# An antibody Fv against V-type ATP synthase subunit F

The starting design was an antibody Fv lying across the helices and a neighbouring strand of V-type ATP synthase subunit F from an unclassified member of the Spirochaetota. All structures and outcomes described here were predicted by a model, and none was measured.

Target sequence: MPDSHKIAVIGTTDTIMPFRAIGAQGYEASDAKTAESILDDLLQGQFGIIYIEEAFANEFSDRIMRLNNTHRNVSITSVPGSKGGTGVSMAKIRTLVKRAIGIDIFGEKEKAK

Starting design: VH: EVKLHQSGAELVNPGASVKISCKAPGYTFLNHSMEWVKQRPGHGLEWIGEILLRDGFTNYNEKFKDKATFTADTSSNTAYMQLSSLTSDDSAVYYCAKIRLDYWGQGTTVTVSS VL: DIELTQSPSSMYASLGERVTITCKASQDVVDSLNWFQQKPGKSPKTLIYHADRLEDGVPSRFSGSGSGQDYSLIISSLEFEDMGIYYCLQFLKLPKTFGGGTKLELK

Structure prediction before any mutation:
Amino acid sequence: MPDSHKIAVIGTTDTIMPFRAIGAQGYEASDAKTAESILDDLLQGQFGIIYIEEAFANEFSDRIMRLNNTHRNVSITSVPGSKGGTGVSMAKIRTLVKRAIGIDIFGEKEKAK
Amino acid sequence: EVKLHQSGAELVNPGASVKISCKAPGYTFLNHSMEWVKQRPGHGLEWIGEILLRDGFTNYNEKFKDKATFTADTSSNTAYMQLSSLTSDDSAVYYCAKIRLDYWGQGTTVTVSS
Amino acid sequence: DIELTQSPSSMYASLGERVTITCKASQDVVDSLNWFQQKPGKSPKTLIYHADRLEDGVPSRFSGSGSGQDYSLIISSLEFEDMGIYYCLQFLKLPKTFGGGTKLELK
């Protein structure tokens, strides 16, 4: 069983809160410099998936691409923030988690599709 | 400006242990790792390792794996490094830091008497 | 471990002189490289982060350049307060490693 399925999310409080509901570890950042510093810390940890709020990730997107190429044991992906009034929906979170793990952990007792 | 505050200088005997504290009273260090750095007189800087404070995950430089042990007390916002089996080679200034954010402690001088 | 080789290990320079310090990595560090200044009896201070980004509060005479394995710190016009030891650090892969340092002294 791979331990690389641990999930982290970096972002503002409102953006990370829904991810905590699915068991992701939330890391609060208020600016891109802090978000990038946290990303650098988490790359050396036990996480297989790291989500970053899009507004921060956009400021170092080229570096994220290169880090994904050099750190094959982790996937770094941007996620929409809560900006614009709606935030990240549970449906989108479910989709992101399902793609990462390969099963739907939210409701199916019988088997993932 | 927020600074990391380290415990005071230590004069110790060979073979003893020492525990250095690092308090971060001006920011939430739970979102970050705390790093430890060694500097000997006339030598450069050596990265000892780090502790990811939220889950306690540690990364040690292999050179220091049997020398240093990291712990943290999140309720007091304090990180610790214990150095064991001290020899004269362990005499140095030790820093705690969040290097990427330019937070450094003032340094703790450890002197191992002979 | 990723090795960083700084050049020169020490140098003398005059006020107003342009100074260049180099840091060569044993492998590509993907701009995951910082530059620090340390004055006697003080903690290191960040000058440049992520290869070429100037840290807040650092004078604009400092700049960084490079990519891949080859990086440089540049002081466009040396001032008296710039004396000290300069280090590069890579943080792409563990263990994080520092260069050997460059001692900069007034001529």

Numbering is sequential along each chain. Binder residues are marked heavy or light, and all others belong to the target. Heavy CDR3 faced the target's acidic helix at Asp40 and Asp41, while heavy CDR1 and CDR2 reached the Tyr27 strand and the Gly45 loop. The light chain covered Lys33, Glu36 and the helix bearing Arg63 and Arg66.

## The heavy chain at the target strand

The first variant was heavy Leu52Phe + heavy Arg54Gln. The leucine had only grazed target Asp41 and Leu42, and the arginine had rested on Tyr27, near Arg20. The pair was predicted to be advantageous and became the current lead. The phenylalanine lay against Asp41, while the glutamine kept Tyr27 and hydrogen-bonded to the Gly26 backbone. Exchanging charge repulsion for a hydrogen bond plausibly helped, though neither mutation was tested alone.

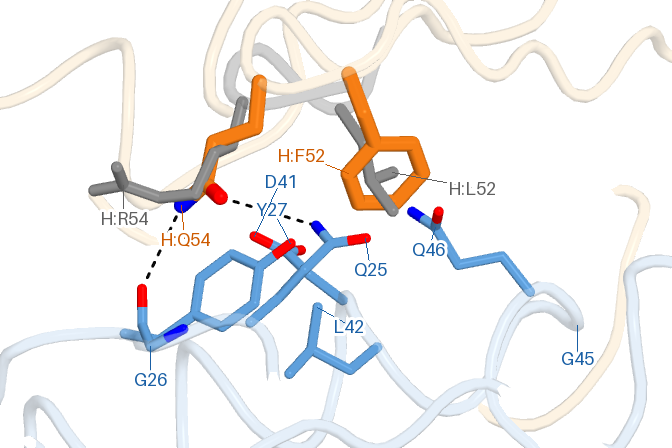
Heavy Leu52Phe + heavy Arg54Gln near Gly26, Tyr27 and Asp41, with old side chains gray, new ones orange and target residues blue. Each close-up shows one of several predicted models, with close polar atoms joined by dashes; the description keeps to bonds found in a majority of the models.

Next came heavy Asn31Gln + heavy Asp55Asn + heavy Asp102Ala. Heavy Asn31 had touched Tyr27 and bonded to the Glu28 backbone, heavy Asp55 had formed a salt bridge with Lys6, and heavy Asp102 had lacked a steady partner. This variant outperformed the current lead in silico and replaced it. The glutamine added packing against Glu28, the new asparagine hydrogen-bonded to Gln25, and the alanine stayed clear of the target. Neutral amides may suit this strand, but the credit could not be divided.

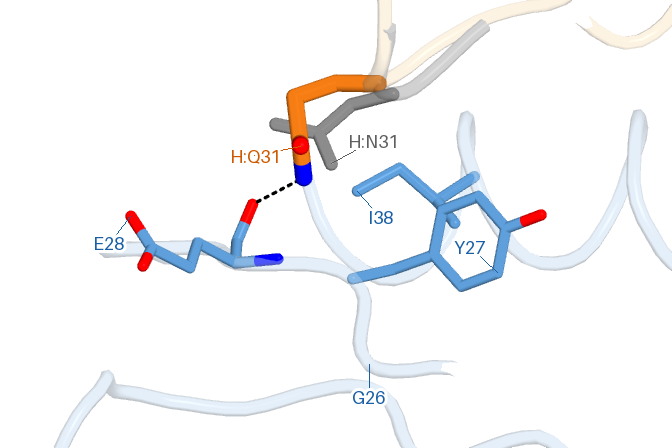
Heavy Asn31Gln beside target Tyr27 and Glu28.

## Around the acidic helix

In heavy Glu50Pro + light Tyr49Trp + light Leu92Pro, the old glutamate had brushed Gln44, the tyrosine had leaned on Lys33, and the leucine's backbone had bonded to Gln44 and His71. The combination was predicted to be damaging and was dropped. Heavy Pro50 met Gln44 and the tryptophan kept Lys33, but light Pro92 retained only the His71 bond. The prolines may have constrained the backbone unfavorably.

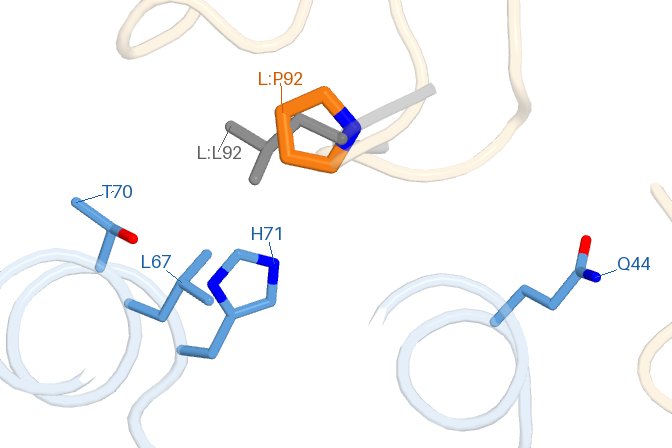
Light Leu92Pro near target Gln44 and His71.

Light Asp31Glu + light Ser32Thr altered a salt bridge to Arg66 and a hydrogen bond to Arg63. The mutations were predicted to be tolerated, without a gain, and were not kept. Both interactions survived, probably because each side chain retained its functional group.

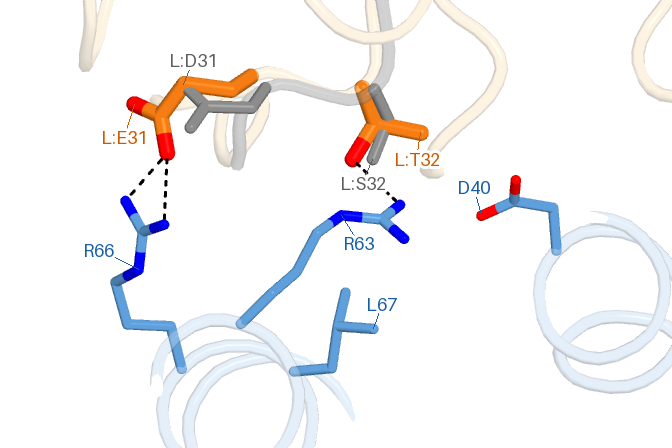
Light Asp31Glu + light Ser32Thr beside target Arg63 and Arg66.

Heavy Ser33Val + heavy Phe52Leu + heavy Gln54Glu followed. The serine's backbone had bonded to Asp41, the ring had covered Asp41, Leu42, Gln44 and Gly45, and the glutamine had held Gly26 and Tyr27. In silico the variant roughly matched the current lead, which stayed. Valine kept the backbone bond and added packing on Asp41, while leucine and glutamate lay against Tyr27. The new packing may have offset lost hydrogen bonds to the strand.

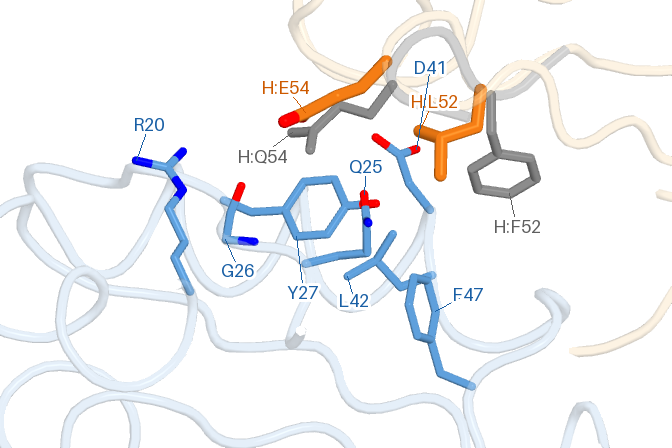
Heavy Phe52Leu + heavy Gln54Glu near target Gly26, Tyr27 and Asp41.

Heavy Phe57Met + light Arg53Ala replaced a ring lying on Gly45 and Gln46 and an arginine paired with Glu36. It was predicted to destabilize the complex and was set aside. Methionine still covered the loop, but alanine had no lasting contact. Losing the salt bridge, the flat aromatic face, or both could account for this.

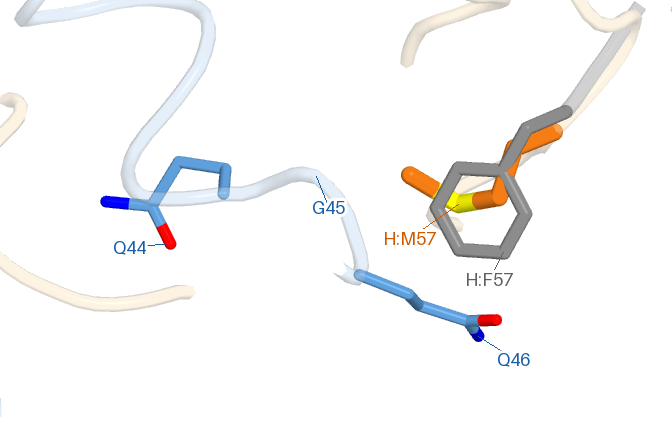
Heavy Phe57Met at target Gly45 and Gln46.

Heavy Asn55Gln + light Asp56Ala changed the hydrogen-bond partner of Gln25 and a salt-bridge partner of Lys33. This variant underperformed in silico and was discarded. The alanine lost Lys33, the longer amide moved to Tyr27 and Phe47, and heavy Gln54 released Gly26. Disturbed hydrogen bonding along the strand was a plausible cause.

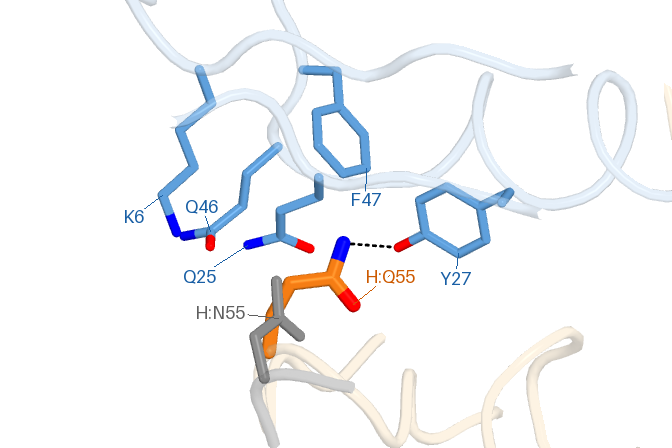
Heavy Asn55Gln among target Gln25, Tyr27 and Phe47.

Both sites in heavy Glu50Gly + light Leu94Lys had touched Gln44, the glutamate only faintly. The pair was predicted to be damaging and was not retained. Glycine made no steady contact, and lysine bonded to Gln44 through its own backbone. Removing side-chain packing may have left Gln44 less well enclosed.

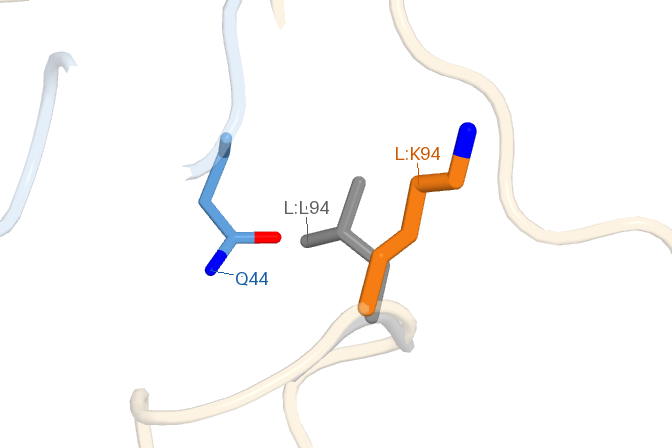
Light Leu94Lys beside target Gln44.

In heavy Phe57Ser + light His50Lys, the phenylalanine had covered Gly45 and Gln46, while the histidine had touched Glu36 and hydrogen-bonded to Asp40. The variant underperformed severely in silico and was rejected. Serine lost the loop. Lysine formed salt bridges with Glu36 and Asp40 but approached Arg63, so repulsion and lost packing probably outweighed the new pairings.

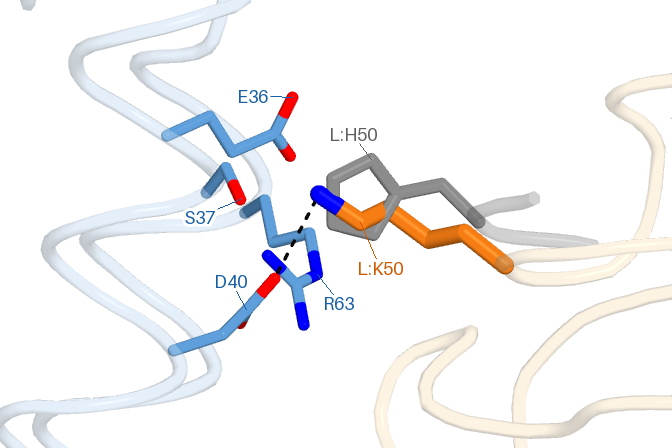
Light His50Lys among target Glu36, Asp40 and Arg63.

Heavy Gln31Asn + light Lys93Ile shortened the amide lying on Tyr27 and Glu28 and replaced a lysine that skimmed Gln44, Thr70 and His71. The change was predicted to be neutral, and the current lead stood. Asparagine kept the Glu28 backbone bond and touched Ile38, while isoleucine found no steady partner. Either amide apparently sufficed.

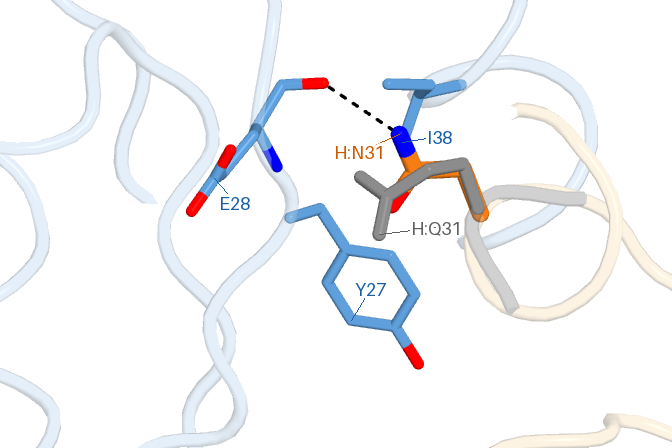
Heavy Gln31Asn near target Glu28 and Ile38.

## The Gly45 loop and the arginine-bearing helix

Heavy Phe52Leu + light Ser32Thr exchanged the ring spanning Asp41 to Gly45 and the hydroxyl bonded to Arg63. This was predicted to be tolerated but was not adopted. Threonine kept its bond, and leucine made only glancing contacts, while heavy Ser33 engaged Asp41 more closely. The ring therefore seemed dispensable, suggesting that the first variant's gain owed more to heavy Arg54Gln.

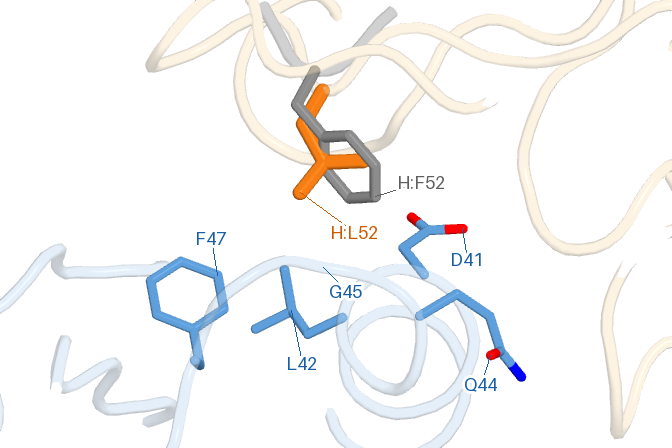
Heavy Phe52Leu near target Asp41, Leu42 and Phe47.

Heavy Phe52Tyr + heavy Phe57Tyr added hydroxyls to the rings covering the helix end and the Gly45 loop. Predicted to destabilize the complex, the variant was dropped. Both rings kept their packing, and heavy Tyr52 gained bonds to the Asp41 and Gly45 backbones. These contacts did not explain the decline.

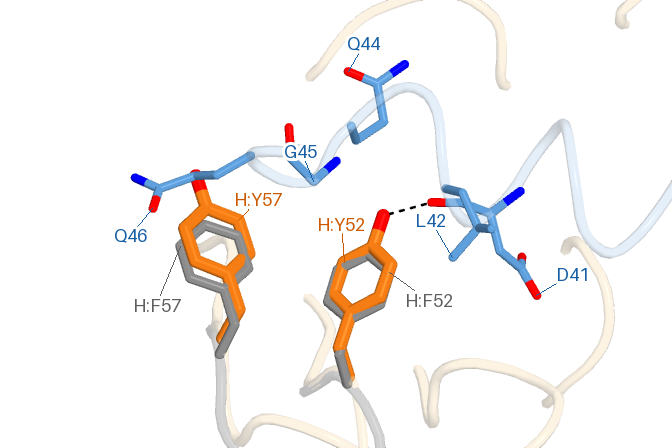
Heavy Phe52Tyr + heavy Phe57Tyr beside target Asp41, Gly45 and Gln46.

Heavy Phe57Asn + light Leu92Phe altered the ring on Gly45 and Gln46 and the leucine engaging Gln44 and His71. It underperformed the current lead in silico and was not kept. Light Phe92 preserved the backbone bonds and reached Leu67 and Thr70, but the asparagine scarcely met the loop. The added packing perhaps failed to repay that loss.

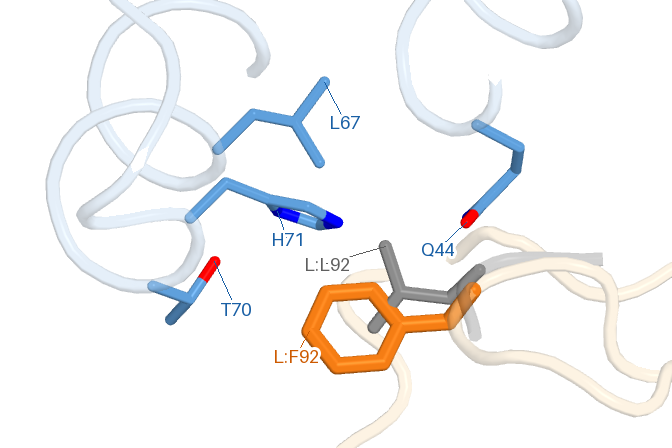
Light Leu92Phe near target Leu67, Thr70 and His71.

In heavy Phe52Asn + heavy Asn59Asp, the ring had covered the helix end and the old asparagine had bonded to the Gln44 backbone. The variant was predicted to be strongly damaging and was rejected. Neither new residue held the target, and the pose shifted. An aspartate side chain cannot donate a hydrogen bond to a backbone carbonyl, which, together with lost hydrophobic bulk, may have unseated the loop.

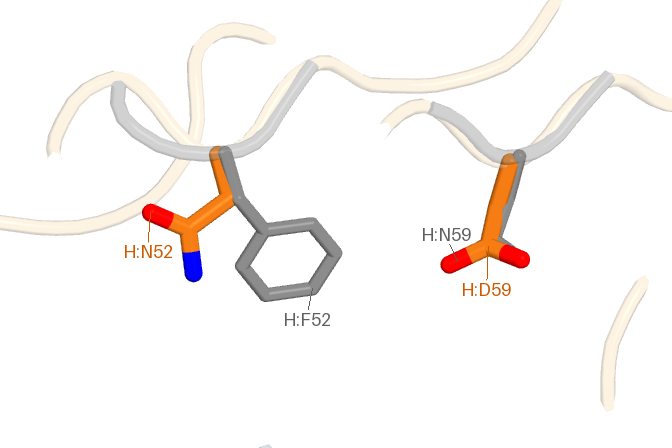
Heavy Phe52Asn + heavy Asn59Asp, with the old binder laid onto the new pose.

Light Val30Asp + light Asp56Glu changed a valine contacting Arg63, Arg66, Leu67 and Thr70 and an aspartate paired with Lys33. In silico it performed about as well as the current lead, which remained. Light Asp30 took over the Arg66 salt bridge from light Asp31, and the glutamate lost Lys33. These charge pairs seemed replaceable or dispensable.

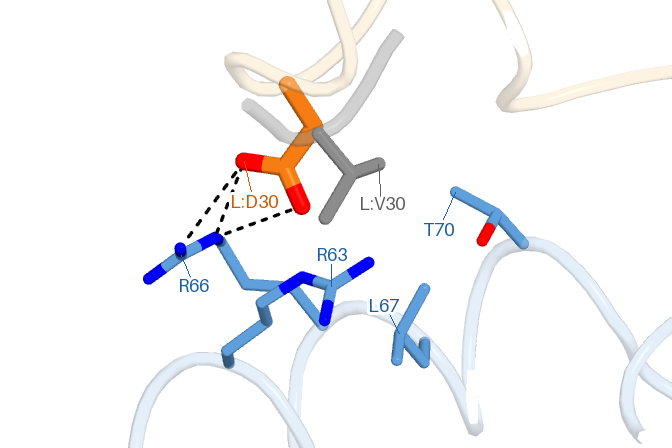
Light Val30Asp beside target Arg63, Arg66 and Leu67.

Heavy Phe52Tyr + light Ser32Lys revisited the ring over the helix end and the serine bonded to Arg63. It was predicted to destabilize the complex greatly and was discarded. Tyrosine again bonded to the target backbone. Lysine paired with Glu36 and Asp40 but pressed against Arg63. Crowding and repulsion there were plausible causes, although the tyrosine may have contributed.

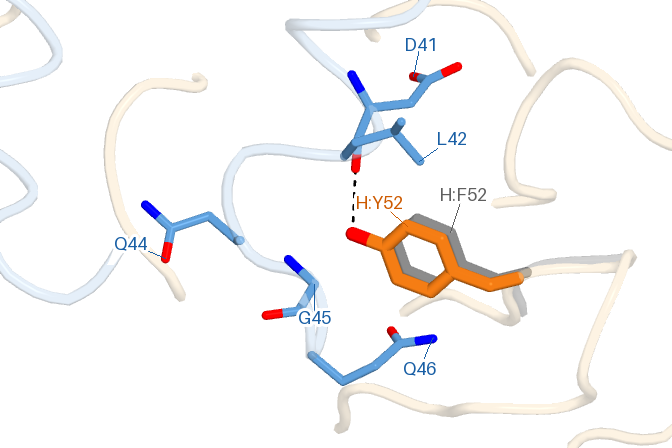
Heavy Phe52Tyr near target Asp41, Leu42 and Gly45.

## The whole interface

The best design carried heavy Asn31Gln + heavy Leu52Phe + heavy Arg54Gln + heavy Asp55Asn + heavy Asp102Ala, with the light chain unchanged. It far outperformed the starting design in silico, and its interface was predicted with confidence.

Final design: VH: EVKLHQSGAELVNPGASVKISCKAPGYTFLQHSMEWVKQRPGHGLEWIGEIFLQNGFTNYNEKFKDKATFTADTSSNTAYMQLSSLTSDDSAVYYCAKIRLAYWGQGTTVTVSS VL: DIELTQSPSSMYASLGERVTITCKASQDVVDSLNWFQQKPGKSPKTLIYHADRLEDGVPSRFSGSGSGQDYSLIISSLEFEDMGIYYCLQFLKLPKTFGGGTKLELK

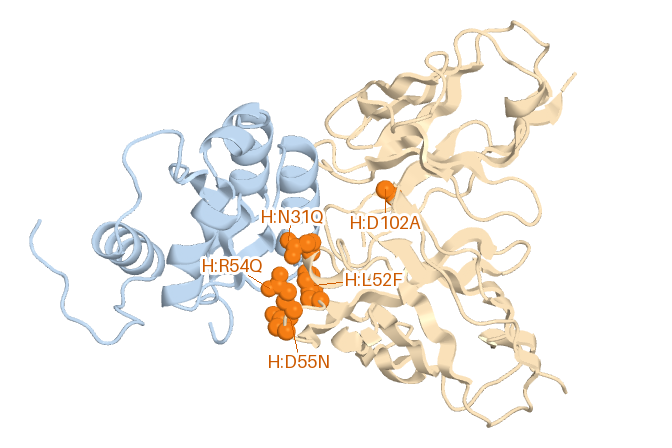
The final complex, with the target pale blue, the binder pale orange and the mutated side chains as orange spheres.

Because mutations were always combined, preferences at single positions remained inferences. Along the target strand, the predictions favored hydrogen-bonding side chains: either amide at heavy 31, glutamine or glutamate rather than arginine at heavy 54, and asparagine at heavy 55. Around Gln44 and Gly45, they favored phenylalanine or leucine at heavy 52, phenylalanine at heavy 57 and an amide donor at heavy 59, with heavy Glu50, light Leu92 and light Leu94 retained. Across the helices, the favored arrangement placed heavy Arg100, light His50 and light Arg53 against the acidic face, a small hydroxyl at light 32, and a carboxylate near Arg66.

The predictions disfavored variants that replaced heavy Phe57, put tyrosine or asparagine at heavy 52, or introduced proline or glycine around Gln44. Among the least favored were those with lysine at light 32 or light 50, where reaching the target's Glu36 and Asp40 also meant approaching its Arg63.